# Reshaping a nanobody against a YceI-like protein

The starting design is a nanobody of 122 residues, and the model finds no reliable way to seat it on its target, a lipid/polyisoprenoid-binding YceI-like domain-containing protein from Flavobacteriales. All structures and binding changes here come from computational prediction, not measurement.

Target sequence: MPHLICRKQVQKQLNIKKMKNSFKSLLVMFAVAMFGFVNAQNITGKSTKVSVDGTSPMHDWTMTASAANFSGKVNGNTITNVKFSMPVKNLKSTKGKMMDNKAYDALNADKNPNISFSAATLNMGKSNLAGKLTIAGVTKDISFPVTVTKNGASYHIIGSENIKLSDFGLARPGFMGVKTGDAMKVTVHITAN

Starting nanobody: QVQLQESGGGLVQAGDSLRLSCTTSGSTFSRLVFGWFRQAPGEEREFGASINVRGRTYYADSVKGRFTISRDNAKNTVYLQMNSLKAEDTAVYYCAARPPTRRARFFELDYWGQGTQVTVSS

Folding the sequences together gives this model.
């Protein structure tokens, strides 16, 4: 009687140890899998807003777009393979279709329907983003201040750049000889996940 | 409501100087952006010069260095000093005004004067 009970206790202890080791191995495999997903992911723009602010002798003006394509790959504290594309005809003004059409003509939208930007690396936090901007078929290297913040699963990207139409070989559009200033401020707000 | 009245036009010789005046009615003068536009016969009305509420000036390339826009808030008057006049400056000159730019209210009316004739003979 006592020896049978002692043997059952030893076997129960060994079975519990086997289950503990198997469970620990499963937890390690699950943790490794979860850790592997946290820092390497493709992200796309879920909300994009572009604002172009310009001047003229009689008034300031703004054009906006809320439909643009953004993609990148998150690798730790960097976003790589950064791509941005926006149809020129997504730009809208508060002055109606005549101003919109003048902007599209000035950007040669029929021949060059998209504005695009690419960069190899975009750092988290405040940095300068160096990359290639293409407008109306003319590509220029640019570098501009950008801020990237993470909020939960989402990334918020805010950047602003001054451009000149003359740097892209573009004429200044206008009405009654009231022409836009050459310099413009472009502001981009992207939410990606 | 803002009413604009131009004066000081006339017939002059090439190389002469002429000063145009634009007087406003009402109490809003200091809050307005002013411009001078011109229209030659058979042509579209074109921008010449403007002055904002802070006194910053802008000029068309065709008149830059020859024309000077100024404002006198005490007299509710905008001036266009035109020097070294050329035959190609012959036009009706219009004073225009608008409130400072507002994107949400872009369809606000511009105020226009009746125009004053400037004729430059060679």
């Amino acid at each position: 009687m006592p020896h049978l009970i002692c043997r059952k206790q030893v076997q129960k202890q060994l079975n519990i140890k086997k289950m503990k080791n198997s469970f620990k191995s499963l937890l390690v495999m699950f943790a490794v899998a979860m850790f592997g997903f946290v820092n390497a992911q493709n992200i796309t723009g879920k909300s994009t807003k572009v604002s172009v602010d310009g001047t003229s002798p009689m008034h300031d003006w703004t054009m906006t777009a809320s439909a643009a394509n953004f993609s990148g790959k998150v690798n730790g504290n960097t976003i790589t393979n950064v791509k941005f594309s926006m149809p020129v005809k997504n730009l809208k003004s508060t002055k109606g279709k005549m101003m919109d059409n003048k902007a599209y003509d000035a950007l040669n939208a029929d021949k060059n329907p998209n504005i695009s930007f690419s960069a190899a690396t975009l750092n988290m936090g405040k940095s300068n983003l160096a990359g290639k901007l293409t407008i109306a078929g003319v590509t220029k290297d640019i570098s501009f201040p950008v801020t990237v913040t993470k909020n939960g699963a989402s990334y918020h990207i805010i950047g602003s750049e001054n451009i000149k139409l003359s740097d892209f070989g573009l004429a200044r559009p206008g009405f009654m000889g009231v022409k836009t200033g050459d310099a413009m401020k472009v502001t981009v707000h992207i939410t990606a996940n | 409501q803002v009413q604009l009245q131009e004066s000081g036009g006339g017939l002059v010789q090439a190389g002469d100087s002429l000063r145009l005046s634009c007087t406003t009615s009402g109490s809003t003068f200091s809050r307005l952006v002013f411009g001078w536009f011109r229209q030659a016969p058979g042509e579209e009305r074109e921008f010449g010069a403007s002055i904002n509420v802070r006194g910053r000036t802008y000029y068309a390339d065709s008149v830059k260095g020859r024309f000077t826009i100024s404002r006198d808030n005490a007299k509710n008057t905008v001036y266009l000093q035109m020097n070294s006049l050329k035959a190609e400056d012959t036009a009706v000159y219009y004073c225009a005004a608008r409130p400072p730019t507002r994107r949400a209210r872009f369809f606000e009316l511009d105020y226009w004067g009746q125009g004053t004739q400037v004729t430059v003979s060679s």

Residues are numbered sequentially along each chain, not by an antibody scheme. Replacements are always in the binder, and the residues they touch belong to the target.

## 1. Positions 33 and 105

The first candidate changes valine 33 to threonine in CDR1 and arginine 105 to proline in CDR3. Without a settled pose, neither old residue has known partners.

The predicted effect on binding is favorable, and this becomes the best design so far. A pose emerges in which Thr33 packs against the target's Met58, while Pro105 grazes His59 and Lys95. Proline may stiffen the loop and removes a positive charge near that lysine, but either replacement could be responsible.

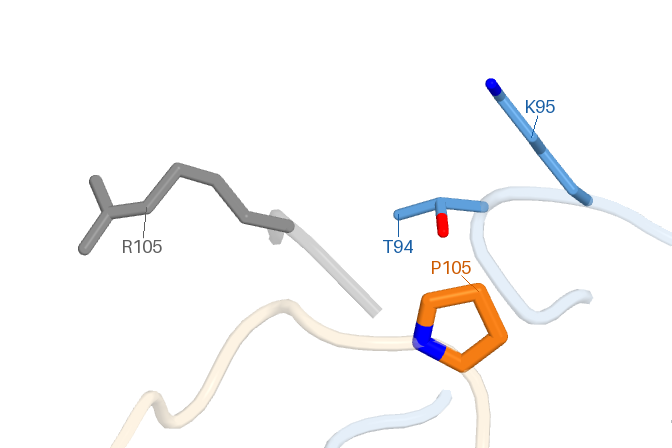
Arginine 105 to proline near target Thr94 and Lys95, with the old binder overlaid on the new pose, the old side chain gray, the new one orange and target residues blue. Dashes in these pictures mark polar contacts in a single prediction; the text counts only contacts that most of the models share.

## 2. Positions 33, 102 and 106

This candidate changes threonine 33 to glutamate, arginine 102 to asparagine and phenylalanine 106 to tryptophan. Thr33 rests on Met58, and Arg102 forms a salt bridge with Asp60. Phe106, in CDR3, lies against Ser56, His59, Trp61, Gly174, Lys179 and Thr180.

Predicted binding is much weaker than for the best design so far, and no dependable pose remains. A charge beside methionine, a lost salt bridge and an oversized ring are all plausible causes.

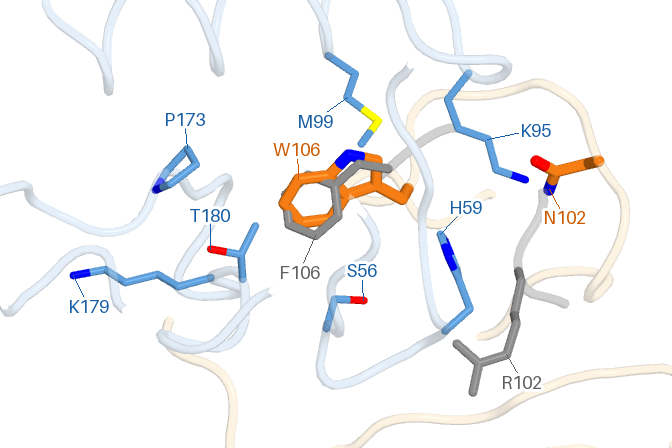
Phenylalanine 106 to tryptophan and arginine 102 to asparagine, with target residues including Ser56, His59, Lys95 and Lys179.

## 3. Positions 106, 107 and 109

Within CDR3, the replacements are phenylalanine 106 to aspartate, phenylalanine 107 to leucine and leucine 109 to phenylalanine. Phe106 holds the contacts just described, Phe107 touches Met99, Lys102, Gly174, Phe175 and Val178, and Leu109 meets Met58.

Given these changes, the binder is expected to bind worse. The model cannot place it with confidence, perhaps because two broadly packed rings are gone and one gives way to a charge that is costly to bury.

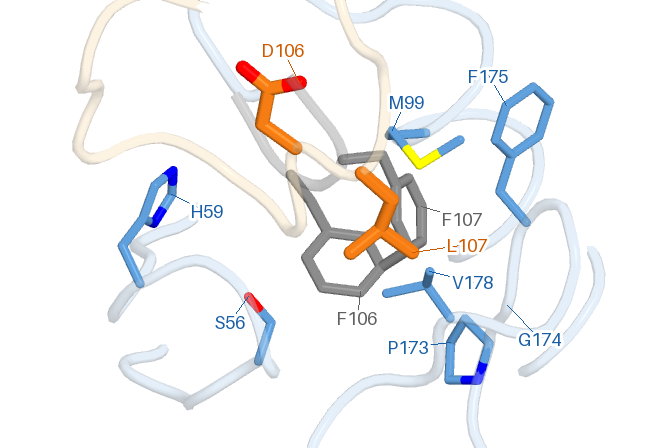
Phenylalanine 107 to leucine and phenylalanine 106 to aspartate, with target residues including His59, Met99, Phe175 and Val178.

## 4. Position 109

Here the only replacement is leucine 109 to isoleucine, at a position that packs against Met58.

The binder's predicted affinity climbs, and Ile109 is carried forward. It still touches Met58, so the contacts alone do not explain the gain. Isoleucine is similarly hydrophobic but branches closer to the backbone, which may improve the fit or steady the loop.

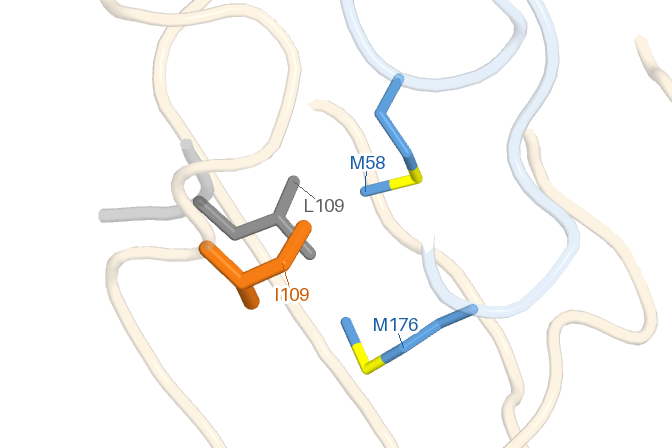
Leucine 109 to isoleucine beside target Met58 and Met176.

## 5. Positions 33, 106 and 107

This candidate changes threonine 33 to serine, phenylalanine 106 to isoleucine and phenylalanine 107 to methionine. Thr33 sits on Met58. Phe106 now also reaches Met99 and Val178, while Phe107 covers Met98, Met99, Lys102, Gly174 and Phe175.

The variant's computed affinity sinks far below that of the best design so far, and its pose becomes uncertain. Both CDR3 replacements are hydrophobic, which suggests that flat aromatic shape matters too, though losing the methyl group of Thr33 may contribute.

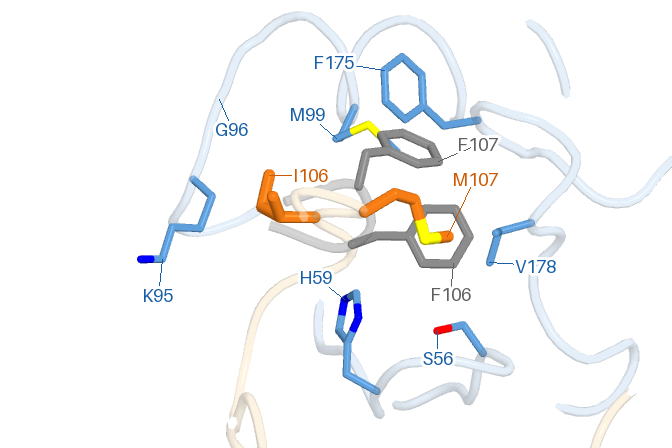
Phenylalanine 106 to isoleucine and phenylalanine 107 to methionine, with target residues including His59, Met99, Phe175 and Val178.

## 6. Positions 101, 105 and 109

The CDR3 replacements are threonine 101 to alanine, proline 105 to glutamine and isoleucine 109 to methionine. Thr101 brushes His59, Pro105 rests on Lys95, and Ile109 touches Met58.

This binder is a much weaker predicted hit than the best design so far, with no convincing pose. Each replacement removes a residue that restricts the backbone, so the loop may become too flexible.

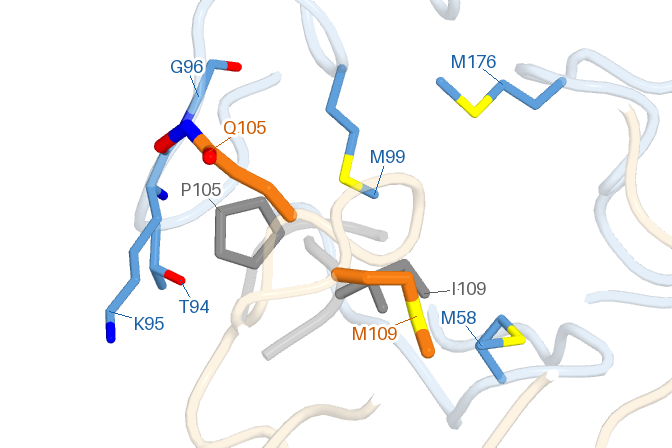
Proline 105 to glutamine and isoleucine 109 to methionine, with target residues including Met58, Lys95, Met99 and Met176.

## 7. Positions 58, 102 and 108

This candidate changes tyrosine 58 to histidine in CDR2, along with arginine 102 to aspartate and glutamate 108 to leucine in CDR3. Tyr58 packs against Pro57. Arg102 no longer has a steady partner in the current pose, and Glu108 has none either.

The modelled effect is favorable, and all three are kept. The binder's His58 stays on Pro57, Asp102 packs against Lys95 with a backbone hydrogen bond, and Leu108 reaches Phe175, although the binder's framework Phe37 leaves Met176. An acid near lysine and a hydrophobic group near phenylalanine both make chemical sense, but their contributions cannot be separated.

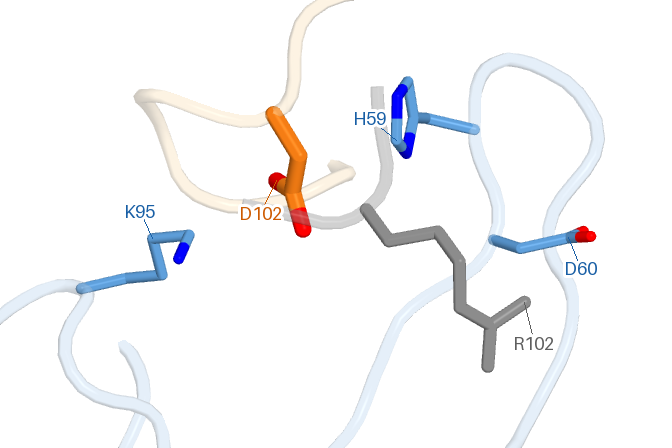
Arginine 102 to aspartate near target His59, Asp60 and Lys95, with the old binder overlaid on the new pose.

## 8. Positions 34, 105 and 106

The replacements are phenylalanine 34 to leucine in CDR1, proline 105 to glutamine and phenylalanine 106 to leucine. Phe34 only grazes Met58, Pro105 lies on Lys95 and Met99, and Phe106 spans Ser56, His59, Trp61, Met99 and Val178 through Thr180.

Against the best design so far, computed binding is far weaker. Leu106 retains only Trp61 and Met99, suggesting that it cannot fill the ring's place. Gln105 gains a backbone hydrogen bond to His59, but the binder's Pro100 and Asp102 lose theirs to His59 and Lys95.

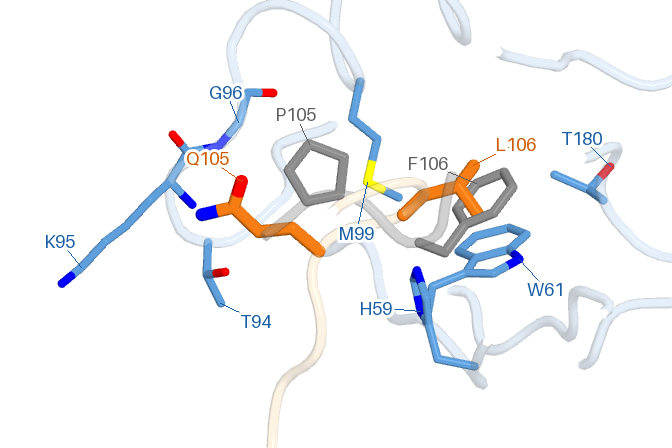
Phenylalanine 106 to leucine and proline 105 to glutamine, with target residues including His59, Trp61, Lys95 and Met99.

## 9. Positions 34, 102 and 107

This candidate changes phenylalanine 34 to valine, aspartate 102 to asparagine and phenylalanine 107 to proline. Phe34 skims Met58, and Asp102 bonds to Lys95. Phe107 bridges the target's helical Met98, Met99 and Lys102 and its loop residues Gly174, Phe175 and Val178.

With these replacements, the binder is predicted to bind far worse. The pose shifts, Pro107 touches only Val178, and Asn102 bonds to His59 instead. The binder's Phe106 also loses Ser56 and His59, so removing one ring may unseat its neighbor.

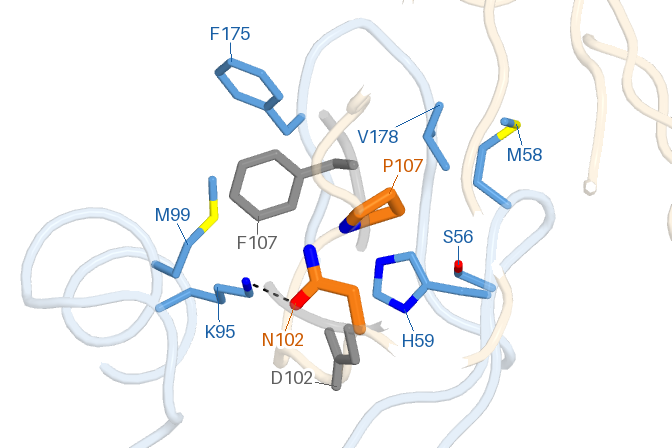
Phenylalanine 107 to proline and aspartate 102 to asparagine, with target residues including His59, Lys95, Phe175 and Val178.

## 10. Positions 58, 104 and 105

Here the replacements are histidine 58 to tyrosine, alanine 104 to glycine and proline 105 to glycine. His58 lies against Pro57, Ala104 brushes Lys95, and Pro105 packs on Lys95 and Met99.

Predicted affinity drops sharply. Tyr58 still meets Pro57, but both glycines merely graze Lys95. The binder's Pro100 loses its bond to His59, and its Phe106 loses Ser56 and Val178. Adjacent glycines in place of alanine and proline probably loosen the loop.

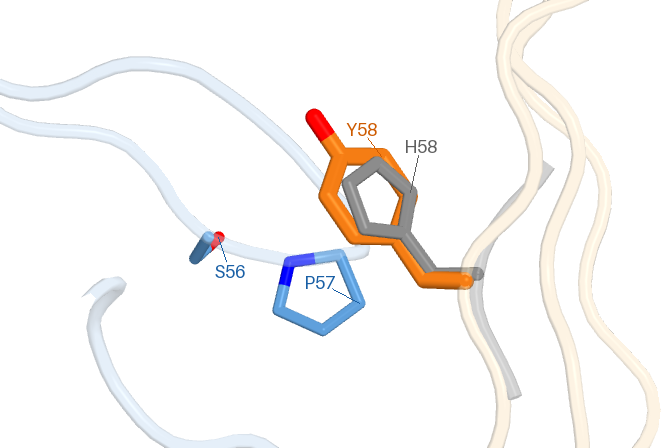
Histidine 58 to tyrosine beside target Ser56 and Pro57.

## 11. Positions 100 and 104

This candidate changes proline 100 to alanine and alanine 104 to glycine, both in CDR3. Pro100 makes a backbone hydrogen bond to His59, while Ala104 has only its light touch on Lys95.

Modelled affinity falls below that of the best design so far. Ala100 only skims His59, and Gly104 brushes His59, Trp61, Thr94 and Met99. The binder's Arg98 and Asp102 now bond to His59, but Asp102 gives up its bond to Lys95 and Phe107 leaves Gly174. Proline may have been holding the loop in a more useful shape.

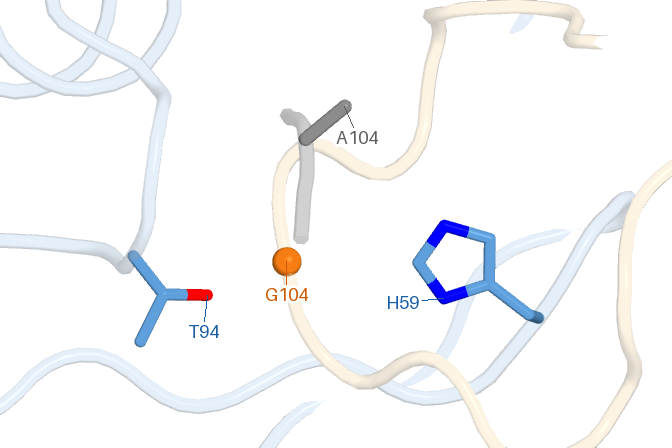
Alanine 104 to glycine near target His59 and Thr94, with the old binder overlaid on the new pose.

## 12. Positions 100, 102 and 107

The replacements are proline 100 to tyrosine, aspartate 102 to tyrosine and phenylalanine 107 to threonine. Pro100 and Asp102 bond to His59 and Lys95 respectively, and Phe107 sits between the target's helix and its loop around Phe175.

The result is a far weaker predicted hit than the best design so far. In a shifted pose, Tyr100 grazes Asp60, Tyr102 packs against it, and Thr107 meets only His59. The binder's Pro105 leaves Lys95 and Met99. Rings added elsewhere apparently cannot make up for the lost packing and hydrogen bonds.

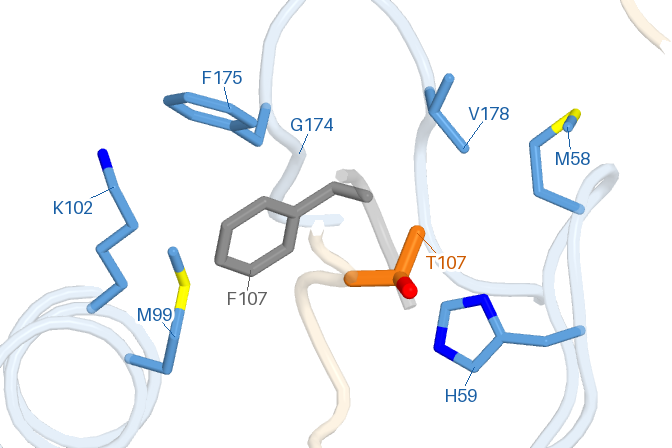
Phenylalanine 107 to threonine, with target residues including His59, Met99, Lys102, Phe175 and Val178.

## 13. Positions 58, 98 and 105

This candidate changes histidine 58 to phenylalanine, arginine 98 to serine and proline 105 to asparagine. His58 touches Pro57, Arg98 in CDR3 lies along Met58 and His59, and Pro105 rests on Lys95 and Met99.

The predicted effect is unfavorable. Phe58 and Asn105 keep the old packing partners, and Asn105 adds a backbone hydrogen bond to His59, but short Ser98 hardly reaches the target. The binder's Pro100 switches its bond to Asp60, and Asp102 loses its bond to Lys95. Reduced packing and a rearranged loop may outweigh the new bonds.

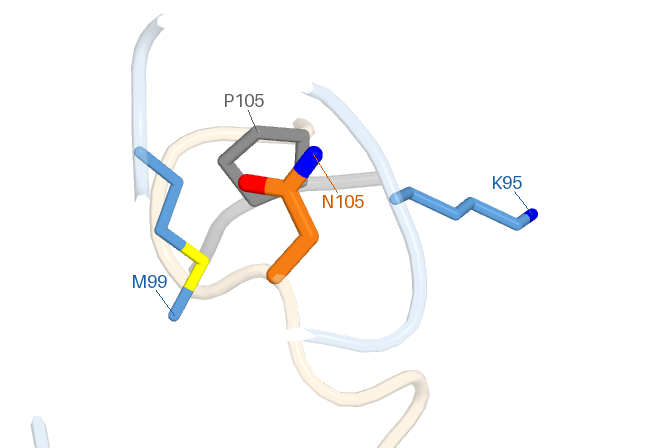
Proline 105 to asparagine beside target Lys95 and Met99.

## 14. Positions 35, 50 and 107

The replacements are glycine 35 to serine in CDR1, serine 50 to threonine in CDR2 and phenylalanine 107 to leucine. Gly35 brushes Met58, Ser50 packs against Pro57 and hydrogen-bonds to its backbone, and Phe107 bridges helix and loop.

Modelled binding is much weaker than for the best design so far, and no clear pose survives. Leucine may cover too little surface, or the added bulk at positions 35 and 50 may crowd the target's Pro57 and Met58.

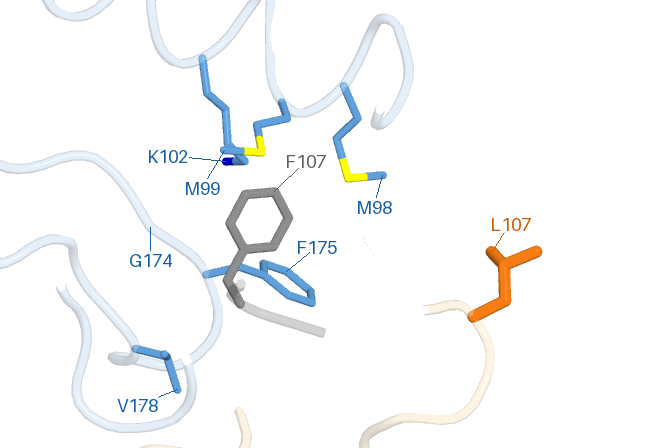
Phenylalanine 107 to leucine, with the variant overlaid on the earlier pose, among target residues including Met98, Met99, Lys102 and Phe175.

## 15. Positions 34, 53 and 104

This candidate changes phenylalanine 34 to methionine, valine 53 to threonine in CDR2 and alanine 104 to glycine. Phe34 and Ala104 graze Met58 and Lys95 respectively, and Val53 has no steady partner.

With these replacements, the binder is predicted to bind better, and all three are kept. Met34 and Gly104 make the same light contacts and Thr53 has no steady one, so their contacts leave the gain unexplained. Gly104 also appears in two candidates with weaker predicted binding, each lacking a CDR3 proline, which suggests that it is tolerated when both prolines remain.

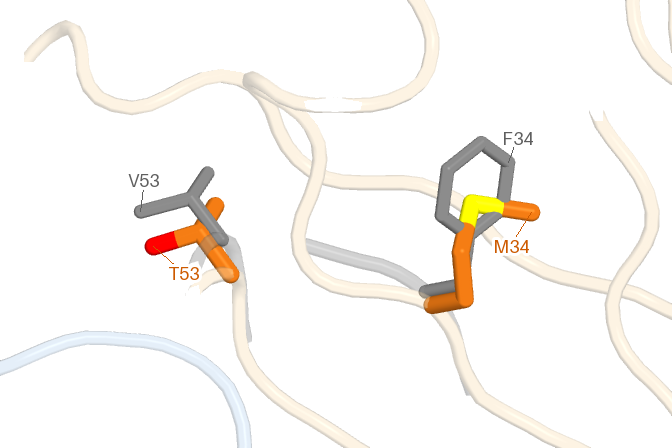
Phenylalanine 34 to methionine and valine 53 to threonine, with no target residue close enough to be drawn.

## What this target wants

Candidate 15 is the best design overall, with a confidently modelled interface and far better predicted binding than the start. It carries the replacements Thr33, Met34, Thr53, His58, Asp102, Gly104, Pro105, Leu108 and Ile109.

Final nanobody: QVQLQESGGGLVQAGDSLRLSCTTSGSTFSRLTMGWFRQAPGEEREFGASINTRGRTHYADSVKGRFTISRDNAKNTVYLQMNSLKAEDTAVYYCAARPPTDRGPFFLIDYWGQGTQVTVSS

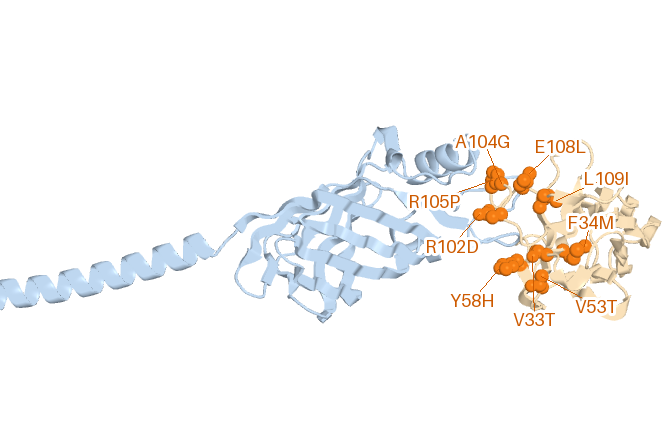
The final complex, with the target pale blue, the binder pale orange and side chains that differ from the start as orange spheres.

The predictions favor phenylalanine at binder positions 106 and 107. The first ring packs around the target's His59, Trp61 and Val178 through Thr180, and the second joins its helical Met98 and Lys102 to the loop around Phe175. Every candidate replacing either fares worse, though always with other changes alongside.

The modelled CDR3 does best with prolines at 100 and 105, and with an aspartate at 102 that ends up in a salt bridge with the target's Lys95. The binder's Pro100 and Thr101 make backbone hydrogen bonds to the target's His59.

Around the target's Met58, the predictions favor compact Thr33, long Arg98 and branched Ile109, whose gain is the only one tested in isolation. Its Pro57 is met by the binder's small, hydrogen-bonding Ser50 and the ring of His58. The binder's framework residues Phe37, Glu46, Phe47 and Trp112, never varied here, engage the target's Met176 through Val178.

The predictions argue against replacing the paired rings, removing the CDR3 prolines, or trading broad packing for an extra hydrogen bond.